# Fitting a minibinder to a Streptomyces carrier domain

The target is a carrier domain-containing protein from Streptomyces, and the sequence used may represent just one domain.

Target sequence: MSAEVSAPSAPQASAPQPSAPAVITLGTVRELLSDRKIFPGVPDDLGDDSELVLDSLGLVWLLHVVEERYGLVVEPGDDDIANLTSLRRLTEFLSASAAGATDGGDRVDR

The starting binder is a 65-residue miniprotein: QSSSERYIEFIKRSIYIPKKELKLLEKYKNPDAEDEIELLKERLELMEKVLKKREARLRRRQARQ

The predicted pose of the binder on its target:
């Protein structure tokens, strides 16, 4: 997989073209939730599938930071918010939002 | 009702509880609660900033319809 029909030999290694969008992972979310003043219900060792306690202030702050750091505008509805009950579910929601950010046809624009 | 409108309503509901908590803390003023009051004010300022940003975004989207 490293070999391709080569014309230049050295510069090819310095110009990788992976589309490396901001990938929102469990680790990303744990870092975003690390401020105990804002997220008192989210200890550093919370299990991925354990019950996440995220109050409304915490959620709003989180989505604000996500927009600032990743340029991702996330506007969850009540059913989305009700589903954010674990780090894994939150990560999946933010990842799905990032993947669909250019699609205005979901629940944003009609 | 769109997701944007639902999120704006969620933020408005979310502001209500911290505002009530702040009024109670100020009414029963305890010298040991100064840090708690200041933190709550900071959080309310953030919430209102986000609310205004989302309302402005919704208005722009509706004006294009």

The site centers on a helical, largely hydrophobic stretch of the target that includes Ser56, Leu57, Leu59, Val60, Trp61, Leu63 and His64, with Ile81 nearby. Around it lie the acidic Asp55, Glu67, Glu68, Glu75, Asp78 and Asp109. The binder meets this surface with two helices.

All structures and binding outcomes here are computed, and none has been measured. Each design makes its changes to the incumbent, the best binder so far, and is compared with it.

## 1. p.Phe10Glu and p.Gln65Trp

Phe10, in the binder's first helix, rests against target Ser56, Leu59, Val60 and Ile81, while terminal Gln65 has no stable partner. This variant's affinity is estimated to be far lower than the incumbent's, so the starting binder stays.

Glu10 gives up those contacts and sits near the like-charged target Asp78. Binder Arg13 and Arg57 also lose salt bridges. Since Trp65 engages nothing, the likelier cause is a carboxylate placed on a hydrophobic patch beside another acid.

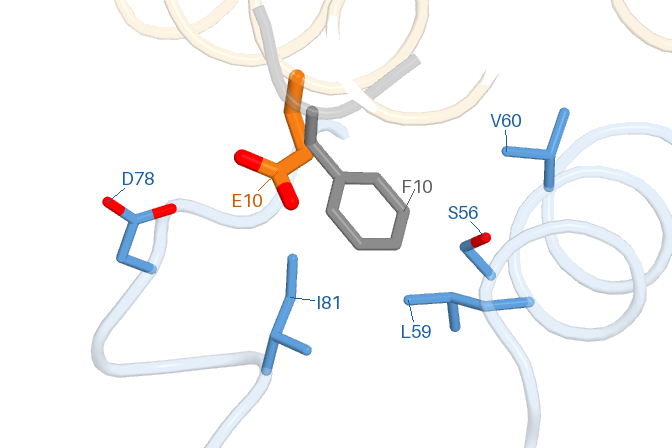
The p.Phe10Glu change near target Ser56, Leu59, Val60, Asp78 and Ile81, with the old side chain gray, the new one orange and target residues blue. Here and below, any dashes link polar atoms that lie close in one sampled model; a bond that most other predictions lack is treated as absent in the text.

## 2. p.Pro18Asn

Pro18, in the first helix, makes no lasting contact with the target. Against the incumbent, p.Pro18Asn likely wins on predicted binding, and it is carried forward.

Asn18 lies against target Leu57, and binder Arg57 switches its salt bridge from target Glu75 to Glu67. The added contact may explain the gain. So may removing proline, which lacks the backbone NH used in helical hydrogen bonding.

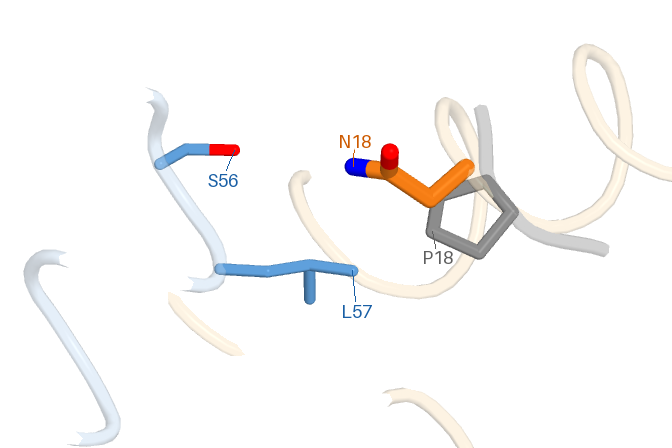
The p.Pro18Asn change beside target Ser56 and Leu57.

## 3. p.Glu42Ala and p.Arg54Met

In the second helix, Glu42 grazes target Lys37, and Arg54 forms salt bridges with target Glu67 and Glu75. For binding, the pair is predicted to be neutral, and the incumbent stays.

Ala42 loses touch with the target. Met54 leans on Glu75, which gains a salt bridge from binder Arg61. With another arginine able to step in, the charge at position 54 seems dispensable.

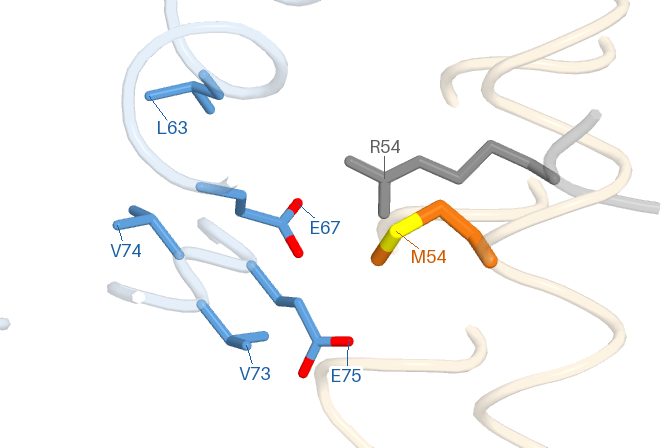
The p.Arg54Met change with target Leu63, Glu67, Val73, Val74 and Glu75.

## 4. p.Arg60Trp

Arg60, late in the second helix, pairs with target Asp109. Taken on its own, p.Arg60Trp appears binding-neutral in the prediction and is not kept.

Trp60 finds no consistent partner. The lost salt bridge probably contributes little, as is common for exposed ion pairs near chain ends.

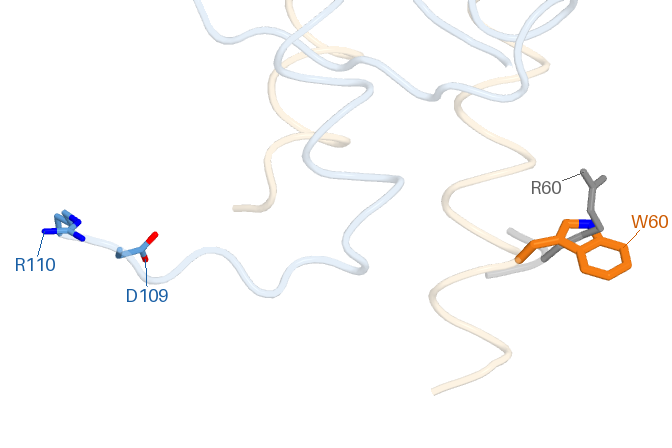
The p.Arg60Trp change near target Asp109 and Arg110.

## 5. p.Leu39Phe and p.Arg64Val

Both positions are in the second helix, where Leu39 touches target Lys37 and Arg64 pairs with target Asp109. The variant's affinity is estimated to be lower than the incumbent's, and it is dropped.

Neither Phe39 nor Val64 holds on to the target. The ring may fit poorly where leucine sits, and valine is a weak helix former, but this design cannot separate the two effects.

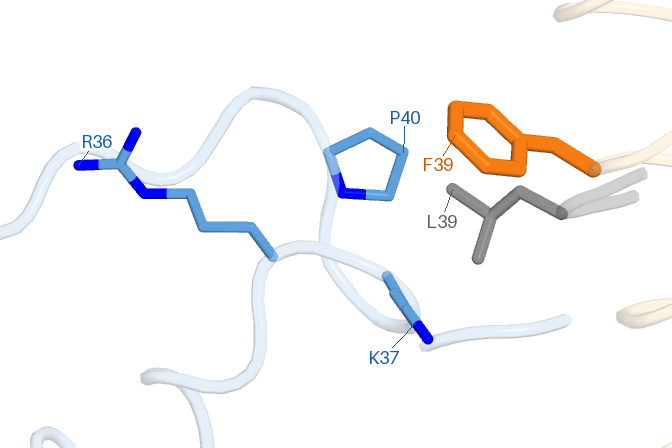
The p.Leu39Phe change near target Arg36, Lys37 and Pro40.

## 6. p.Tyr7Phe and p.Met47Trp

Tyr7, in the first helix, contacts target Leu63, Glu75 and Pro76. Met47, in the second, covers target Leu57 and Val60. Against the incumbent, the pair likely loses by a wide margin on predicted binding and is discarded.

Phe7 keeps tyrosine's partners. Trp47 keeps methionine's, reaches target Ser56 and hydrogen-bonds to the Leu57 backbone, so the contacts alone do not explain the loss. The bulky indole may crowd the interface, though the missing tyrosine hydroxyl could also matter.

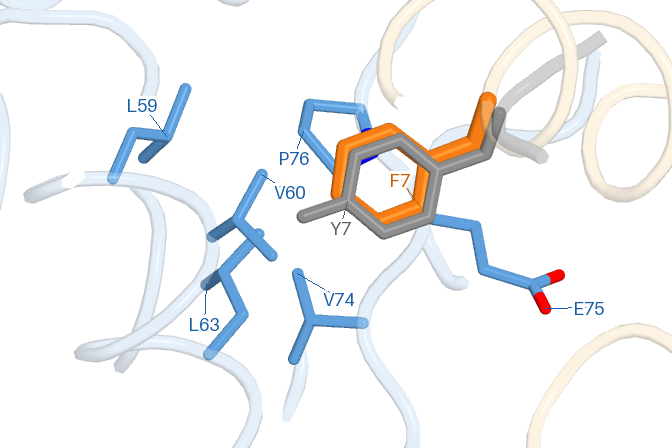
The p.Tyr7Phe change with target Leu59, Val60, Leu63, Val74, Glu75 and Pro76.

## 7. p.Met47Arg and p.Arg57Lys

Met47 again starts against target Leu57 and Val60, while Arg57, farther along the helix, pairs with target Glu67. For binding, these changes are predicted to be strongly detrimental, and neither is kept.

The complex cannot be modelled reliably, so no new contacts can be assigned. Lysine preserves the charge at 57, which casts more suspicion on Arg47, a long, charged residue facing a hydrophobic surface.

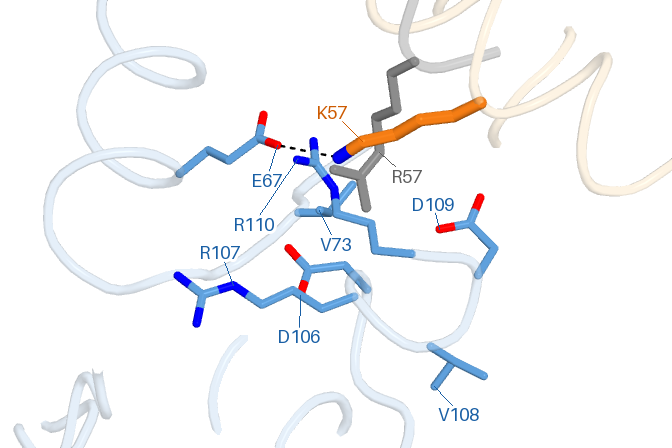
The p.Arg57Lys change with target Glu67, Val73 and Asp106 through Arg110.

## 8. p.Ser3Thr

Ser3, early in the first helix, only brushes target Glu75. By itself, p.Ser3Thr appears to leave predicted binding about the same, and serine stays.

Thr3 makes the same glancing contact, suggesting that its extra methyl group finds nothing useful to touch.

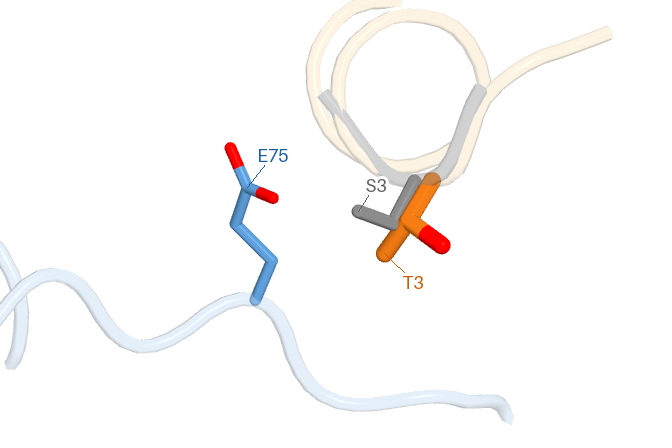
The p.Ser3Thr change beside target Glu75.

## 9. p.Phe10Tyr and p.Lys53Glu

Phe10 occupies the patch formed by target Ser56, Leu59, Val60 and Ile81, and second-helix Lys53 pairs with target Glu68. The variant's estimated affinity is close to that of the incumbent, which remains.

Tyr10 keeps all those partners except Val60, while Glu53 disengages. Another aromatic ring seems acceptable at 10, and the Lys53 salt bridge appears nonessential.

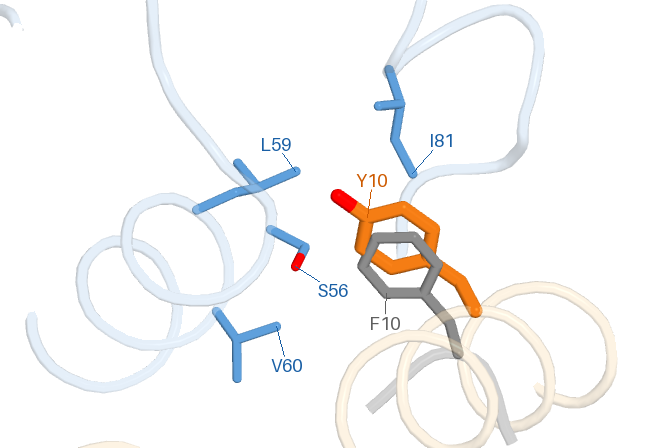
The p.Phe10Tyr change with target Ser56, Leu59, Val60 and Ile81.

## 10. p.Phe10Leu and p.Glu42Leu

Phe10 starts on the same patch, and Glu42 lightly touches target Lys37. Against the incumbent, this pair likely ties on predicted binding and is not adopted.

Leu10 retains only target Ile81, and Leu42 skims target Ile38. The contacts do not explain why so much lost packing costs so little, although leucine, unlike glutamate, brings no charge to the patch.

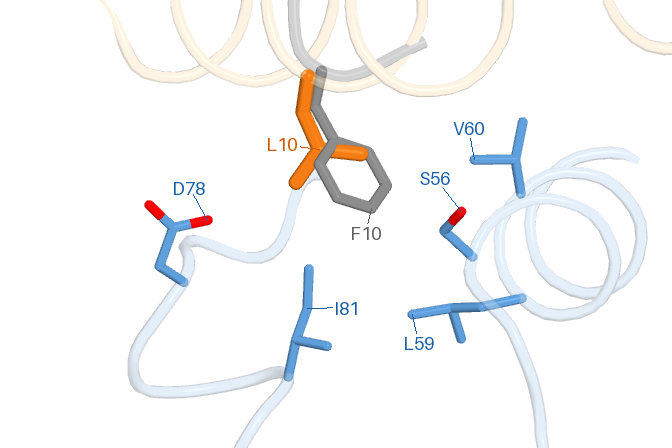
The p.Phe10Leu change with target Ser56, Leu59, Val60, Asp78 and Ile81.

## 11. p.Glu9Arg and p.Met47Ala

Glu9, in the first helix, has no regular target partner, and Met47 lies over target Leu57 and Val60. For binding, the pair is predicted to be highly beneficial, and it becomes the incumbent.

Arg9 makes no persistent contact here, and Ala47 only grazes Leu57 and Val60. Binder Arg43 gains contact with target Trp61, while binder Arg57 loses target Glu67.

A small residue at 47 may let the helix settle against the target, consistent with the losses seen with tryptophan and arginine. Arg9 also makes the binder more positive near an acidic surface, so neither change can take sole credit.

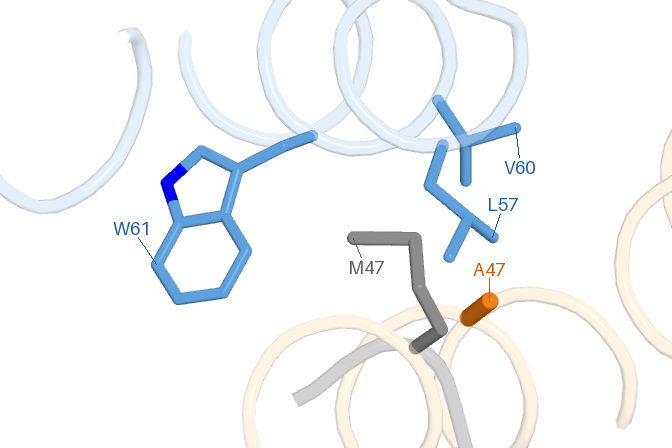
The p.Met47Ala change with target Leu57, Val60 and Trp61.

## 12. p.Phe10Leu and p.Arg43Ala

Phe10 now contacts target Ser56, Leu59 and Ile81. Arg43, in the second helix, pairs with target Asp55 and lies along Leu57 and Trp61. Together, the changes appear to disfavor binding in the prediction, and both are dropped.

Leu10 loses Leu59, and Ala43 keeps the nonpolar contacts but not the salt bridge. Binder Leu44 also leaves target Leu57. Binder Tyr7 gains target Val60 and binder Ser14 bonds to the Leu57 backbone, apparently without compensating. Leu10's earlier tie points toward the loss of Arg43, but that tie involved a different incumbent.

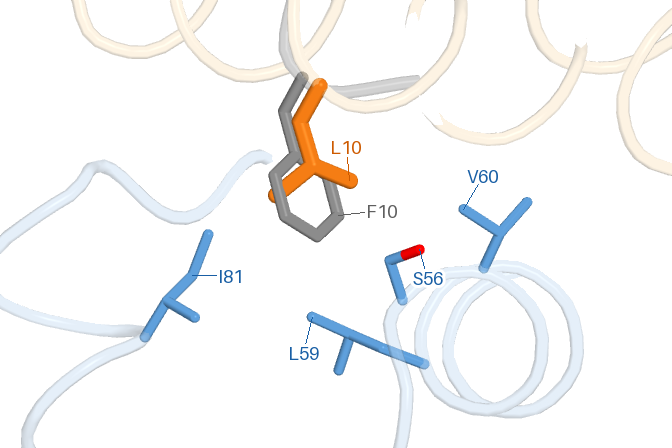
The p.Phe10Leu change with target Ser56, Leu59, Val60 and Ile81.

## 13. p.Ser14Ala

Ser14, in the first helix, hydrogen-bonds to target Ser56. The variant's affinity is estimated to be close to the incumbent's, so serine stays.

Ala14 has only faint contact with target Ser56 and Leu57. The hydrogen bond may be worth little, or alanine's preference for helices may offset its loss.

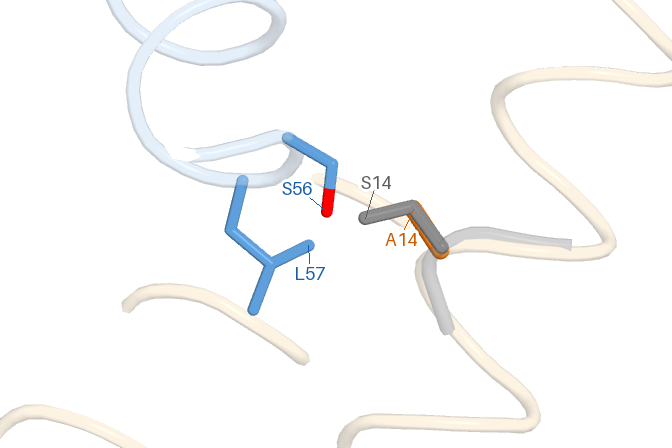
The p.Ser14Ala change beside target Ser56 and Leu57.

## 14. p.Ile17Glu

Ile17, also in the first helix, does not engage the target. Against the incumbent, p.Ile17Glu likely ties on predicted binding and is set aside.

Glu17 is equally uninvolved. An acid is probably tolerated here because it lies clear of the target surface.

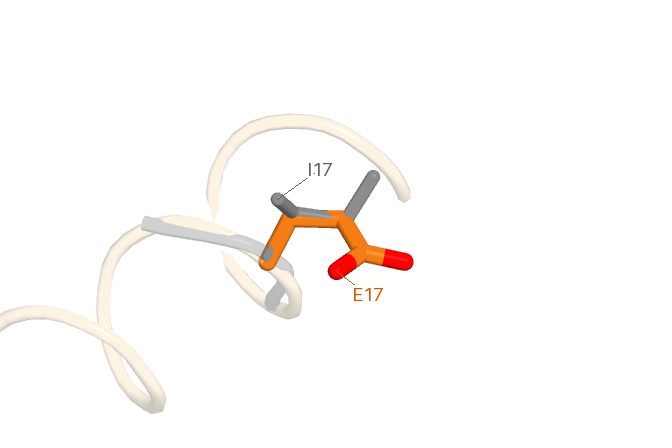
The p.Ile17Glu change, with no target residue close enough to draw.

## 15. p.Ser4Arg and p.Phe10Leu

In the first helix, Ser4 hydrogen-bonds to target Glu75, and Phe10 contacts target Ser56, Leu59 and Ile81. For binding, the combination is predicted to be detrimental, and the incumbent holds.

Arg4 lies against Glu75 and forms a salt bridge with it, while Leu10 keeps only Ile81. Binder Tyr7 picks up target Val60, and binder Arg57 regains target Glu67. Both losses against this incumbent include Leu10, so the ring may matter more now, although arginine could also be a poor fit at 4.

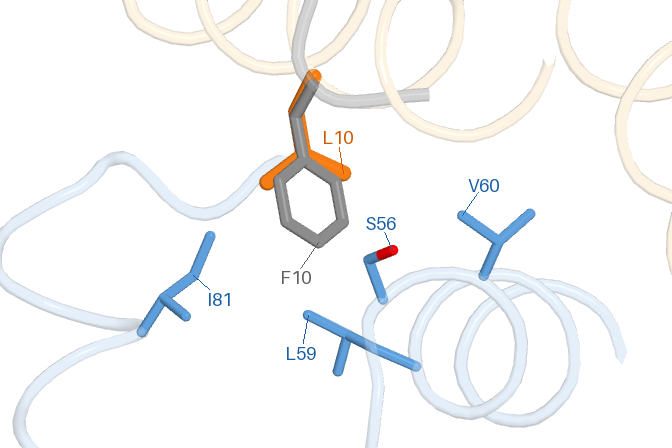
The p.Phe10Leu change with target Ser56, Leu59, Val60 and Ile81.

## 16. p.Arg6Gln and p.Arg54Ala

Arg6, in the first helix, just reaches target Gly77. Arg54 pairs with target Glu67 and Glu75 and rests on the latter. Taken together, the changes appear to favor binding in the prediction, and both are carried forward.

Gln6 settles against target Gly77 and Asp78 and hydrogen-bonds to the Asp78 backbone. Ala54 scarcely reaches Glu75, but binder Arg57 and Arg61 take up Glu67 and Glu75, respectively. Binder Ser3 adds a hydrogen bond to the Glu75 backbone. As with Met54, neighbors seem to cover for the missing charge. The gain may come from the new backbone bonds, though neither change is isolated.

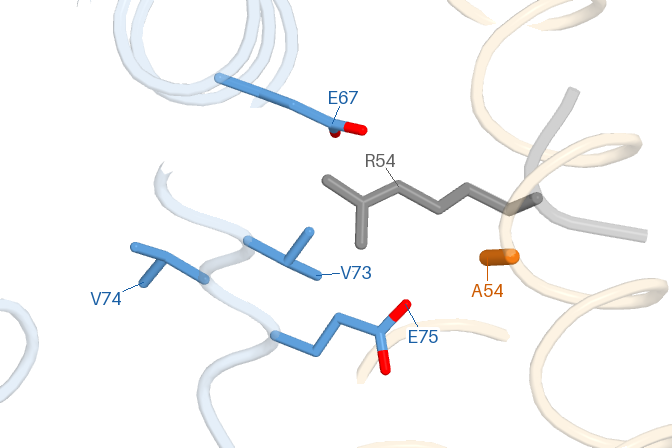
The p.Arg54Ala change with target Glu67, Val73, Val74 and Glu75.

## 17. p.Ile11Val and p.Arg64Ser

Ile11, in the first helix, grazes target Val60, and Arg64 lies against target Asp109 in a salt bridge. The variant's estimated affinity is close to the incumbent's, and it is not adopted.

Val11 keeps the light contact, while Ser64 lets go of the target. That salt bridge thus looks optional, suggesting that the loss in design 5 comes from Phe39 or from valine itself at 64.

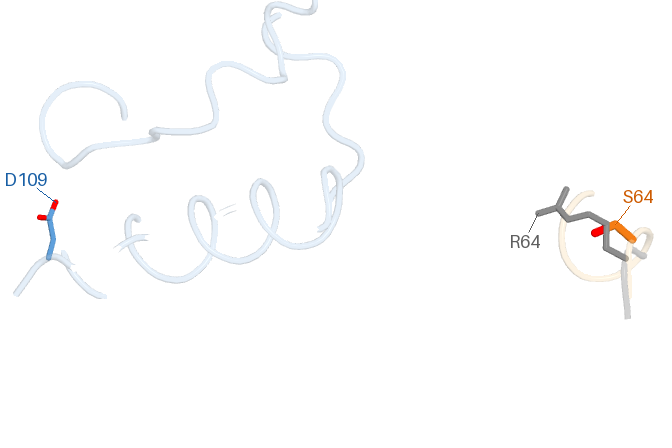
The p.Arg64Ser change near target Asp109.

## What this target wants from a binder

The best overall is design 16, which carries p.Arg6Gln, p.Glu9Arg, p.Pro18Asn, p.Met47Ala and p.Arg54Ala. Its interface is modelled with confidence, and its predicted binding is far better than the starting binder's.

Final sequence: QSSSEQYIRFIKRSIYINKKELKLLEKYKNPDAEDEIELLKERLELAEKVLKKAEARLRRRQARQ

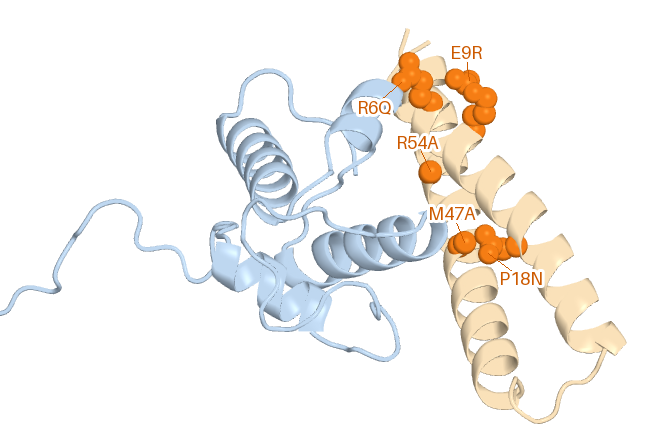
The final complex, with the target pale blue, the binder pale orange and side chains that differ from the start as orange spheres.

The predictions favor nonpolar coverage of the target's helical face. Binder Phe10 covers target Ser56, Leu59, Val60 and Ile81, and an aromatic ring is the safest choice there. Binder Tyr7 meets target Leu63, Glu75 and Pro76. Binder Leu44, Leu46 and Val50, never varied, span target Leu57, Val60, Trp61 and His64. Position 47 appears to need a small side chain, and 18 does better with asparagine than proline.

Around this core, the predictions favor polar and basic residues. Binder Gln6 and Ser3 bond to target backbone, and binder Ser4 bonds to target Glu75. Binder Arg43 pairs with target Asp55 while covering Leu57 and Trp61. In the final model, binder Arg9 reaches target Asp78, and binder Arg57 and Arg61 engage target Glu67 and Glu75, so alanine suffices at 54. The salt bridges from binder positions 53, 60 and 64 seem individually expendable.

The predictions argue against an acid at binder position 10 and a bulky or charged residue at 47. They also suggest caution with leucine at 10, phenylalanine at 39, arginine at 4 and removing Arg43, although each of these appears only alongside another change.